Shaping a nanobody against a TetR-type protein

Our target is a protein containing a TetR-type helix-turn-helix domain. The site we are looking at is built mostly from helices, with a few loop residues.

The target sequence: MGRTSDAKEKILAAARSLIEARGYSALGVAEICTAAGVPKGSFYHFFDSKESLALAVVDEHWAAQKRDWTRVLEGDAAPLDRLRQLFEQTEAAQHTAQQGCGTVSGCLFGNLTLELSNQTEAVRARLQEIFEAQIDMVESVVAEARERGDATVTDTREAARAVVAQLEGQVLFAKLYNNTGRLSPLWHNCRALLGATAA

The starting nanobody: QVQLVESGGGLVQAGGSLRLSCAASGSVFFLYFQGWYRQAPGKQRELVAAINSGGQSNYADSVKGRFTISRDNAKNTVYLQMNSLKPGDTAVYYCNLLLVGGIFGTDYWGQGTQVTVSS

A model of the two together, with the target as the first chain:
Amino acid sequence: MGRTSDAKEKILAAARSLIEARGYSALGVAEICTAAGVPKGSFYHFFDSKESLALAVVDEHWAAQKRDWTRVLEGDAAPLDRLRQLFEQTEAAQHTAQQGCGTVSGCLFGNLTLELSNQTEAVRARLQEIFEAQIDMVESVVAEARERGDATVTDTREAARAVVAQLEGQVLFAKLYNNTGRLSPLWHNCRALLGATAA
Amino acid sequence: QVQLVESGGGLVQAGGSLRLSCAASGSVFFLYFQGWYRQAPGKQRELVAAINSGGQSNYADSVKGRFTISRDNAKNTVYLQMNSLKPGDTAVYYCNLLLVGGIFGTDYWGQGTQVTVSS
Repeated sequence: MGRTSDAKEKILAAARSLIEARGYSALGVAEICTAAGVPKGSFYHFFDSKESLALAVVDEHWAAQKRDWTRVLEGDAAPLDRLRQLFEQTEAAQHTAQQGCGTVSGCLFGNLTLELSNQTEAVRARLQEIFEAQIDMVESVVAEARERGDATVTDTREAARAVVAQLEGQVLFAKLYNNTGRLSPLWHNCRALLGATAA
Repeated sequence: QVQLVESGGGLVQAGGSLRLSCAASGSVFFLYFQGWYRQAPGKQRELVAAINSGGQSNYADSVKGRFTISRDNAKNTVYLQMNSLKPGDTAVYYCNLLLVGGIFGTDYWGQGTQVTVSS
């Protein structure tokens, strides 16, 4: 039915939650449909496979993340303040999720990178595009900070890559230790990576 | 926009039972969890129980074995069955729904429903 977006959205939401809780490889289509409250036939109306569902989950998550990152990183505050806001909101979201679910979920893209990069080329390629887009967005902010004299780094692309890696690494550790306090050093460490001259 | 409506609170004797319900209206795309917090006078709001869109439940230790959370996905409604109620369960119970789009979460809260357990 053309008016079946409710079922598709339920499948996507259930899959995203189950992937975050248990990982991708252990999940079956029947289990996802049960969690979504839809018949198994509804799954194959929207998705050819578990892999195409995973790509759709990744795409929906990235669309929302890109909108949120754009709002923060292209805002009116000074460039380094915008980066600080991104880190603080990342920590707040991980903290809120931990309070509700009892565990730190981590980053969907980071989790799937670790699980699937050597198993599914389509997922690897999409995650590469997403991380490169994140690096592009951070680099634009770093370049602005340098033009203002707020940062002293010379290779803005490599600095942006280091910042994204630091973010992903500390989110991984927050998950590993089940402690969102592991995210509190993010701002301090990123100032060092950028050679920040302002507070 | 999401709105949450709680119902089912009231006065009950110790050992009794109540069933709370929380209906969500509006789009719940990217629903992460829906559940219940409570706040007694002079205390901080605390998690009681939550259920995610995949059907996994999380309970506070103080209510495990006595409370059961469930979700009707078709109605976007969460139920909290509260059995063997104790005077210490007296609080305002708030429905909570978390949507997570990207890395940011958006909390929605109901107005709260009073549960009073008499000794």

Structures and binding effects here are computed rather than measured, so they may be mistaken. Numbering runs sequentially along each chain, not by an antibody scheme. We compare each mutant with the reference, the best design so far, and all mutations are in the nanobody.

1. We begin with F29Y+V100I. F29 in CDR1 rests against target L12 and E60, while V100 in CDR3 grazes target R16. The mutant is a better predicted binder and becomes the reference. Y29 keeps both partners, and I100 also brushes target H61 and A97. Elsewhere, nanobody Y37 gains a hydrogen bond to target Q99 as other bonds disappear. We cannot credit either mutation alone.

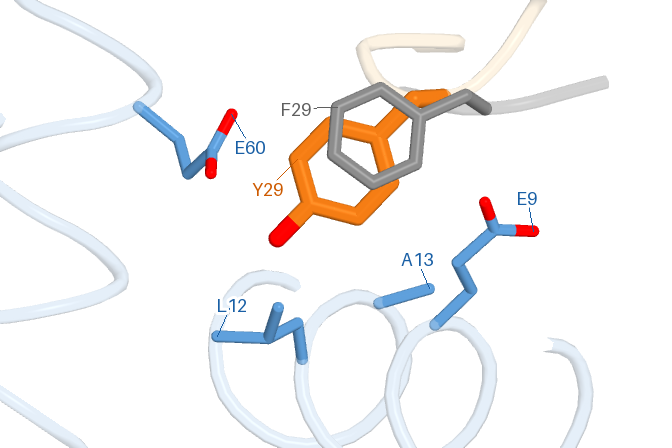
F29Y beside target L12 and E60, with the old side chain gray, the new one orange and target residues blue. Here and below, any dashes link polar atoms that lie close in one sampled model; a bond that most other predictions lack is treated as absent in the text.

2. G102D replaces a CDR3 glycine lying loosely against target H61, Q65 and G106 through F109. The predicted effect is strongly negative. No reliable binding arrangement emerges; perhaps the loop, as it sits here, cannot accommodate a charged side chain.

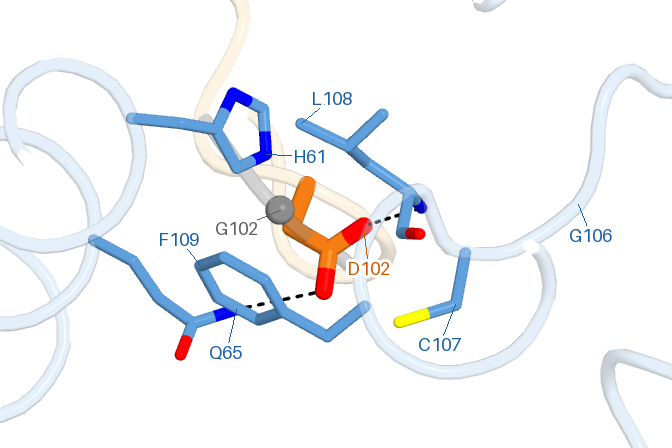
G102D among target H61, Q65 and G106 through F109.

3. Now take F30Y+F104L. F30 meets target R16, E60, H61 and A64, and F104 nestles among target Q65, D68, W69, L86, Q89 and T90. This is a poorer predicted binder. Y30 loses H61 and the backbone hydrogen bond to R16, while L104 loses Q65 and T90. Leucine may fill the space less well, though either mutation could be responsible.

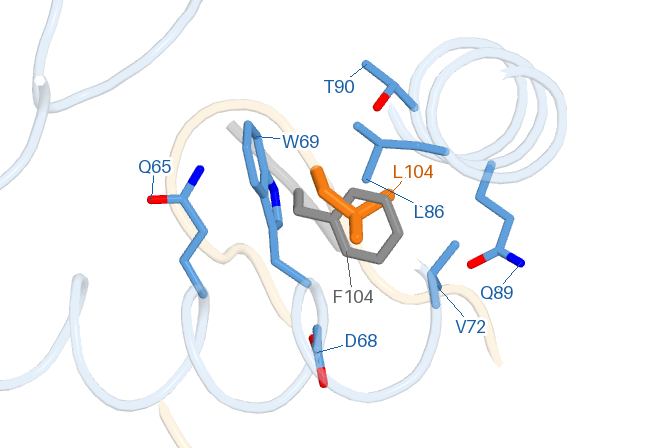
F104L with target Q65, D68, W69, L86, Q89 and T90.

4. D107H changes a CDR3 aspartate that just reaches target T96. We get a much poorer predicted binder. The nanobody cannot be placed with confidence, so we have no contacts to explain why.

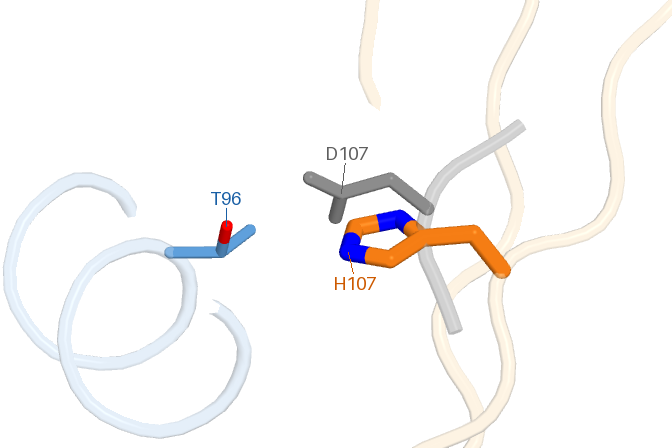
D107H next to target T96.

5. G105L puts leucine where a CDR3 glycine skims target A93. Here the predicted effect is large and negative. The complex has no dependable structure, possibly because leucine is too bulky so near the target helix.

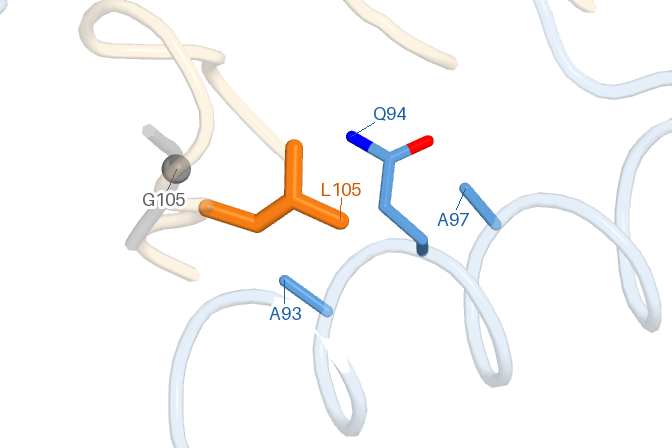
G105L facing target A93, Q94 and A97.

6. G105A puts alanine in that same spot beside target A93. The predicted effect is positive, and we carry it forward. A105 leans on target T96 and the nanobody shifts, bringing its S53, N58 and N73 to target A13, C101 and A35 respectively, while its F30 loses some packing. A methyl group apparently fits where leucine does not.

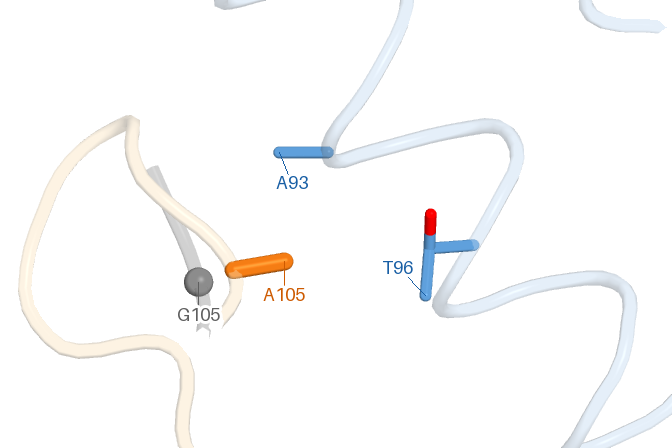
G105A near target A93 and T96, with the old binder laid onto the new pose.

7. Consider S53I+D107H. S53 in CDR2 touches target A13, and D107 still grazes target T96. The pair makes a better predicted binder, our new reference. I53 covers target A13, A14 and A35, an alanine patch that plausibly suits a hydrophobic side chain. H107 settles against T96, and nanobody Y32 switches to target R16 and E20. D107H alone was harmful earlier, so its effect may depend on the shifted pose or on its companion.

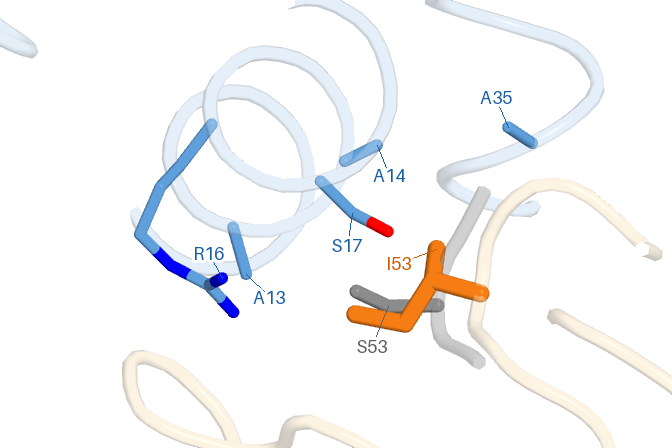
S53I with target A13, A14 and A35.

8. In I53T+Q56F+H107D, I53 starts on that alanine patch, Q56 at the edge of target A21, and H107 against target T96. The result is a far poorer predicted binder. T53 trades the patch for a hydrogen bond to target S17, and D107 holds no stable contact. F56 reaches target A21 and R22, but the lost packing probably outweighs that.

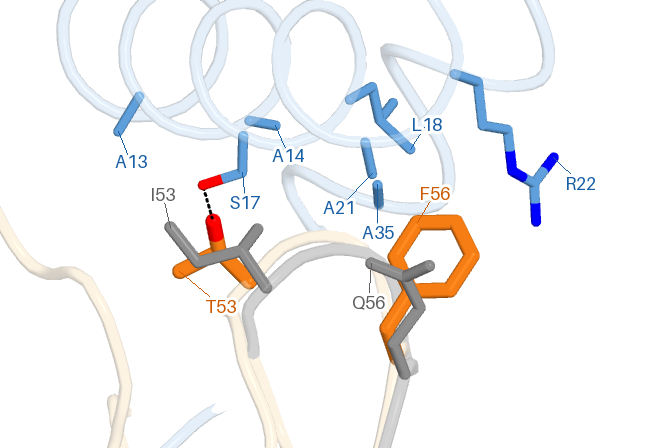
I53T+Q56F with target A13, A14, S17, A21, R22 and A35.

9. Next comes G102D+F104E. Both old residues hydrogen-bond through their backbones to target D68, and F104 lies against target D68, R71, V72 and Q89. The predicted effect is about neutral, so the reference stays. D102 hydrogen-bonds to target H61 and Q65. E104 forms a salt bridge with R71, but gives up the ring's packing and brings like charge near D68. Gains and losses may cancel.

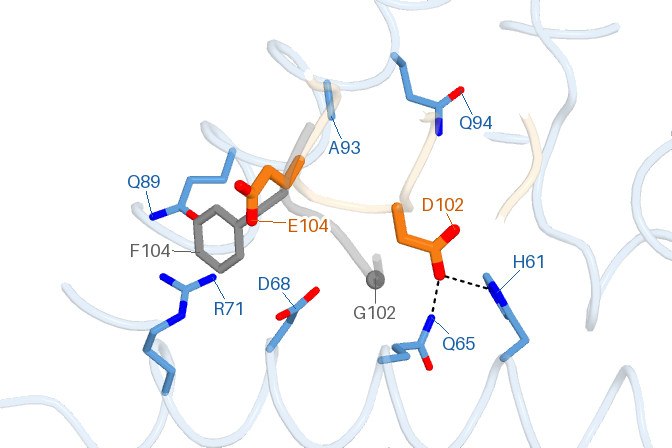
G102D+F104E with target H61, Q65, D68 and R71.

10. G54A+L98V+G102D spans two loops. G54 lightly touches target S17 and L18, L98 rests on target T96, and the G102 backbone bonds to target D68. This mutant is a better predicted binder, and all three mutations stay. A54 fits against S17 and L18, adding a backbone hydrogen bond to S17, while V98 draws back from T96. D102 hydrogen-bonds to target H61, Q65 and W69 despite the nearby charge of D68. The shifted pose may explain why aspartate is now tolerated, but no single mutation can claim the gain.

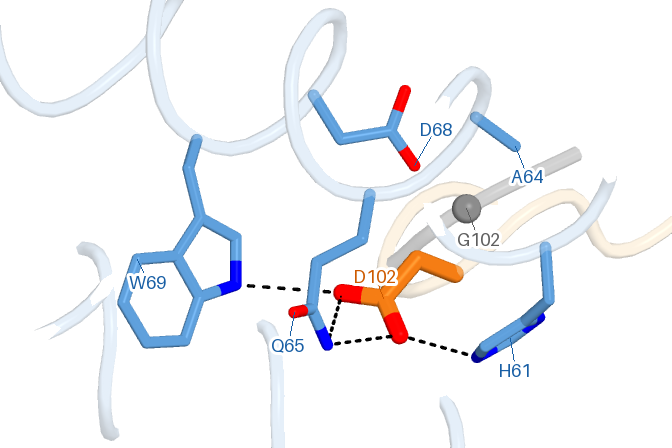
G102D among target H61, Q65, D68 and W69.

11. D102A removes the carboxylate that bonds to target H61, Q65 and W69. Predicted binding is essentially unchanged, and the reference keeps D102. A102 still touches Q65 and retains the backbone bond to target D68. The side-chain bonds seem to offer little net benefit, perhaps because burying a charge near D68 has its own cost.

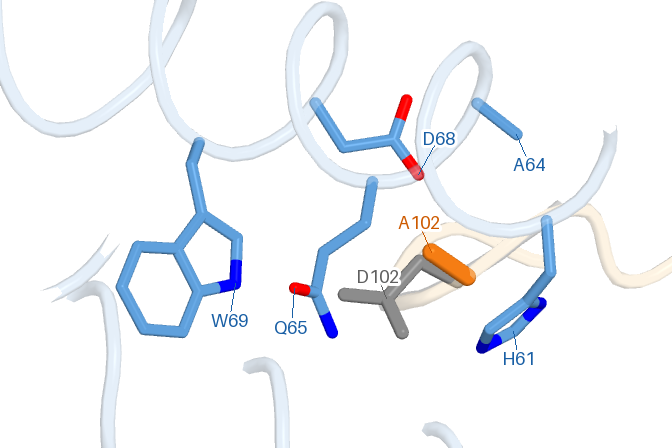
D102A with target H61, Q65, D68 and W69.

12. We turn to A50V+I103T. A50 contacts target G100, and I103 sits against target D68, Q89 and T90, with a backbone bond to D68. The predicted effect is negative. V50 keeps its partner, whereas T103 touches target L86 and T90 but loses D68 and Q89. A smaller, polar residue may suit this spot less well, though valine could share the blame.

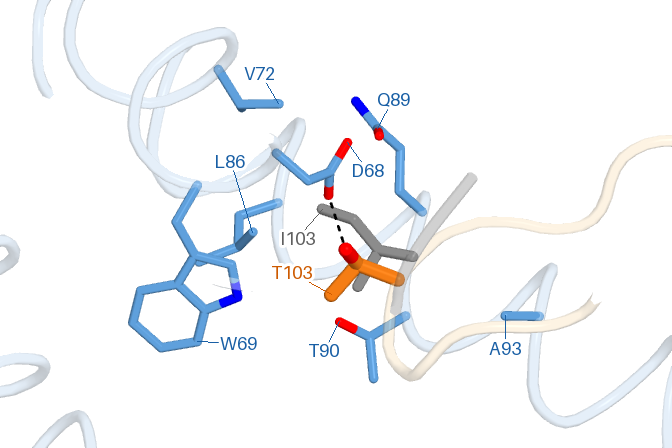
I103T with target D68, L86, Q89 and T90.

13. In V28R+Q56N+D102Y, V28 initially grazes target E9, Q56 rests on target A21, and D102 bonds to target H61, Q65, W69 and D68. This is a much poorer predicted binder. R28 finds no lasting partner, N56 hardly reaches A21, and Y102 keeps only packing against Q65. Since alanine was tolerated at 102, tyrosine's bulk is a likelier culprit than the lost side-chain bonds, but the other mutations may matter too.

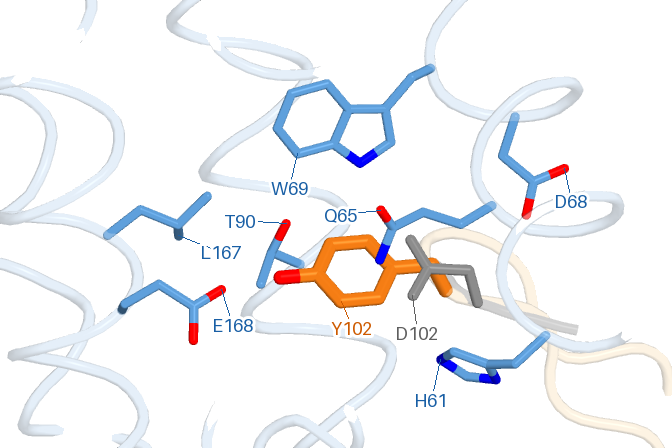
D102Y with target H61, Q65, D68 and W69.

14. Now Q56I+I100L. Q56 touches target A21, while I100 lies on target T96 and A97 and bonds through its backbone to target R16. The predicted effect is roughly neutral, and neither is kept. I56 adds target C101, and L100 keeps the backbone bond but loses its packing, which may be an even trade.

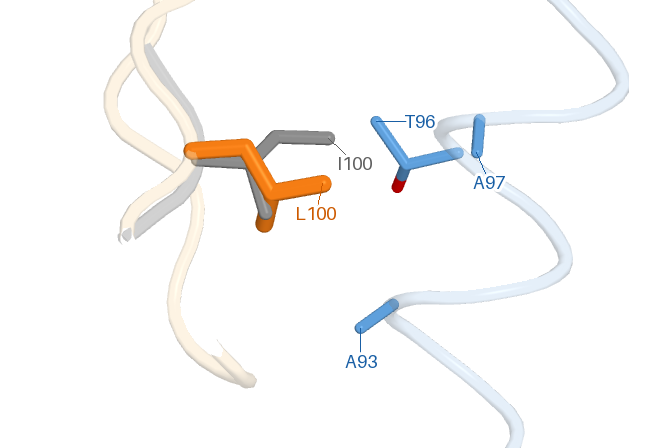
I100L near target A93, T96 and A97.

15. S57V alters a CDR2 serine in glancing contact with target C101. It is an equally good predicted binder, more or less, and the reference stands. Valine makes the same faint contact, suggesting a peripheral position.

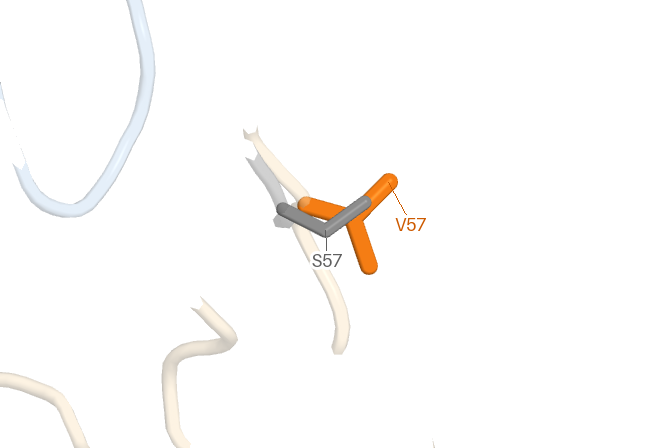
S57V, with no target residue close enough to draw.

16. V28A+D102P changes the valine near target E9 and the aspartate bonded to target H61, Q65, W69 and D68. A poorer predicted binder results. A28 only brushes target E9 and A13. P102 touches target H61, A64 and Q65, but the backbone bond to D68 is gone. Proline lacks the amide hydrogen that alanine retains, a plausible cause, though V28A comes with it.

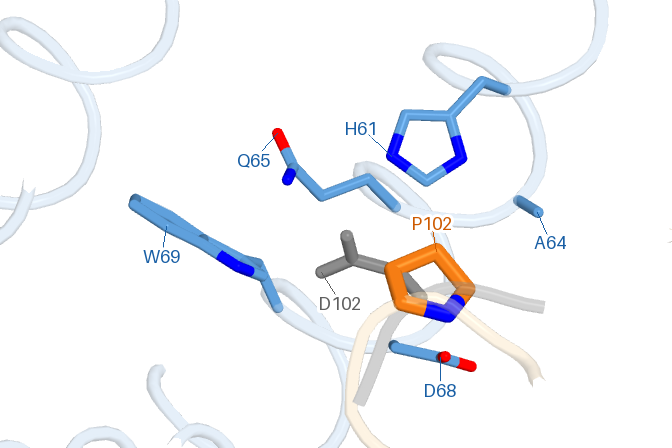
D102P with target H61, A64, Q65 and D68.

The best design overall is mutant 10, carrying F29Y+S53I+G54A+L98V+V100I+G102D+G105A+D107H. It is a far better predicted binder than the start, with a confidently modelled interface.

Its sequence: QVQLVESGGGLVQAGGSLRLSCAASGSVYFLYFQGWYRQAPGKQRELVAAINIAGQSNYADSVKGRFTISRDNAKNTVYLQMNSLKPGDTAVYYCNLVLIGDIFATHYWGQGTQVTVSS

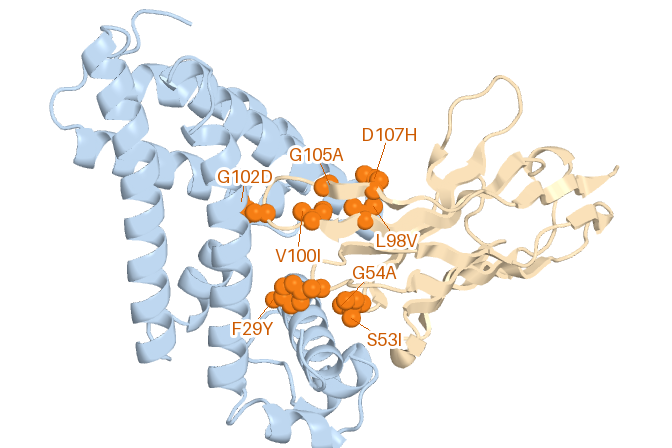
The final complex, with the target pale blue, the nanobody pale orange and side chains that differ from the start as orange spheres.

So what does this target want? The predictions favor a CDR3 whose backbone, from 100 to 104, hydrogen-bonds to target R16, H61 and D68, with hydrophobic I103 and F104 against the helices bearing target V72, Q89 and T90. In that pose, nanobody position 102 accepts aspartate or alanine. At 105, alanine is the one improvement shown by a single mutation.

In CDR2, the favored designs put isoleucine at 53 on the target's alanine patch and alanine at 54 against target S17 and L18, although both arrive with other mutations. Aromatic residues at 29, 30, 32 and 33 supply the CDR1 contacts. The predictions argue against leucine at 105 and, less certainly because these come in combinations, against tyrosine or proline at 102, threonine at 53 or 103, and leucine at 104. They also favor judging each mutation in its setting, since G102D and D107H each harm predicted binding early on, yet both belong to the best design.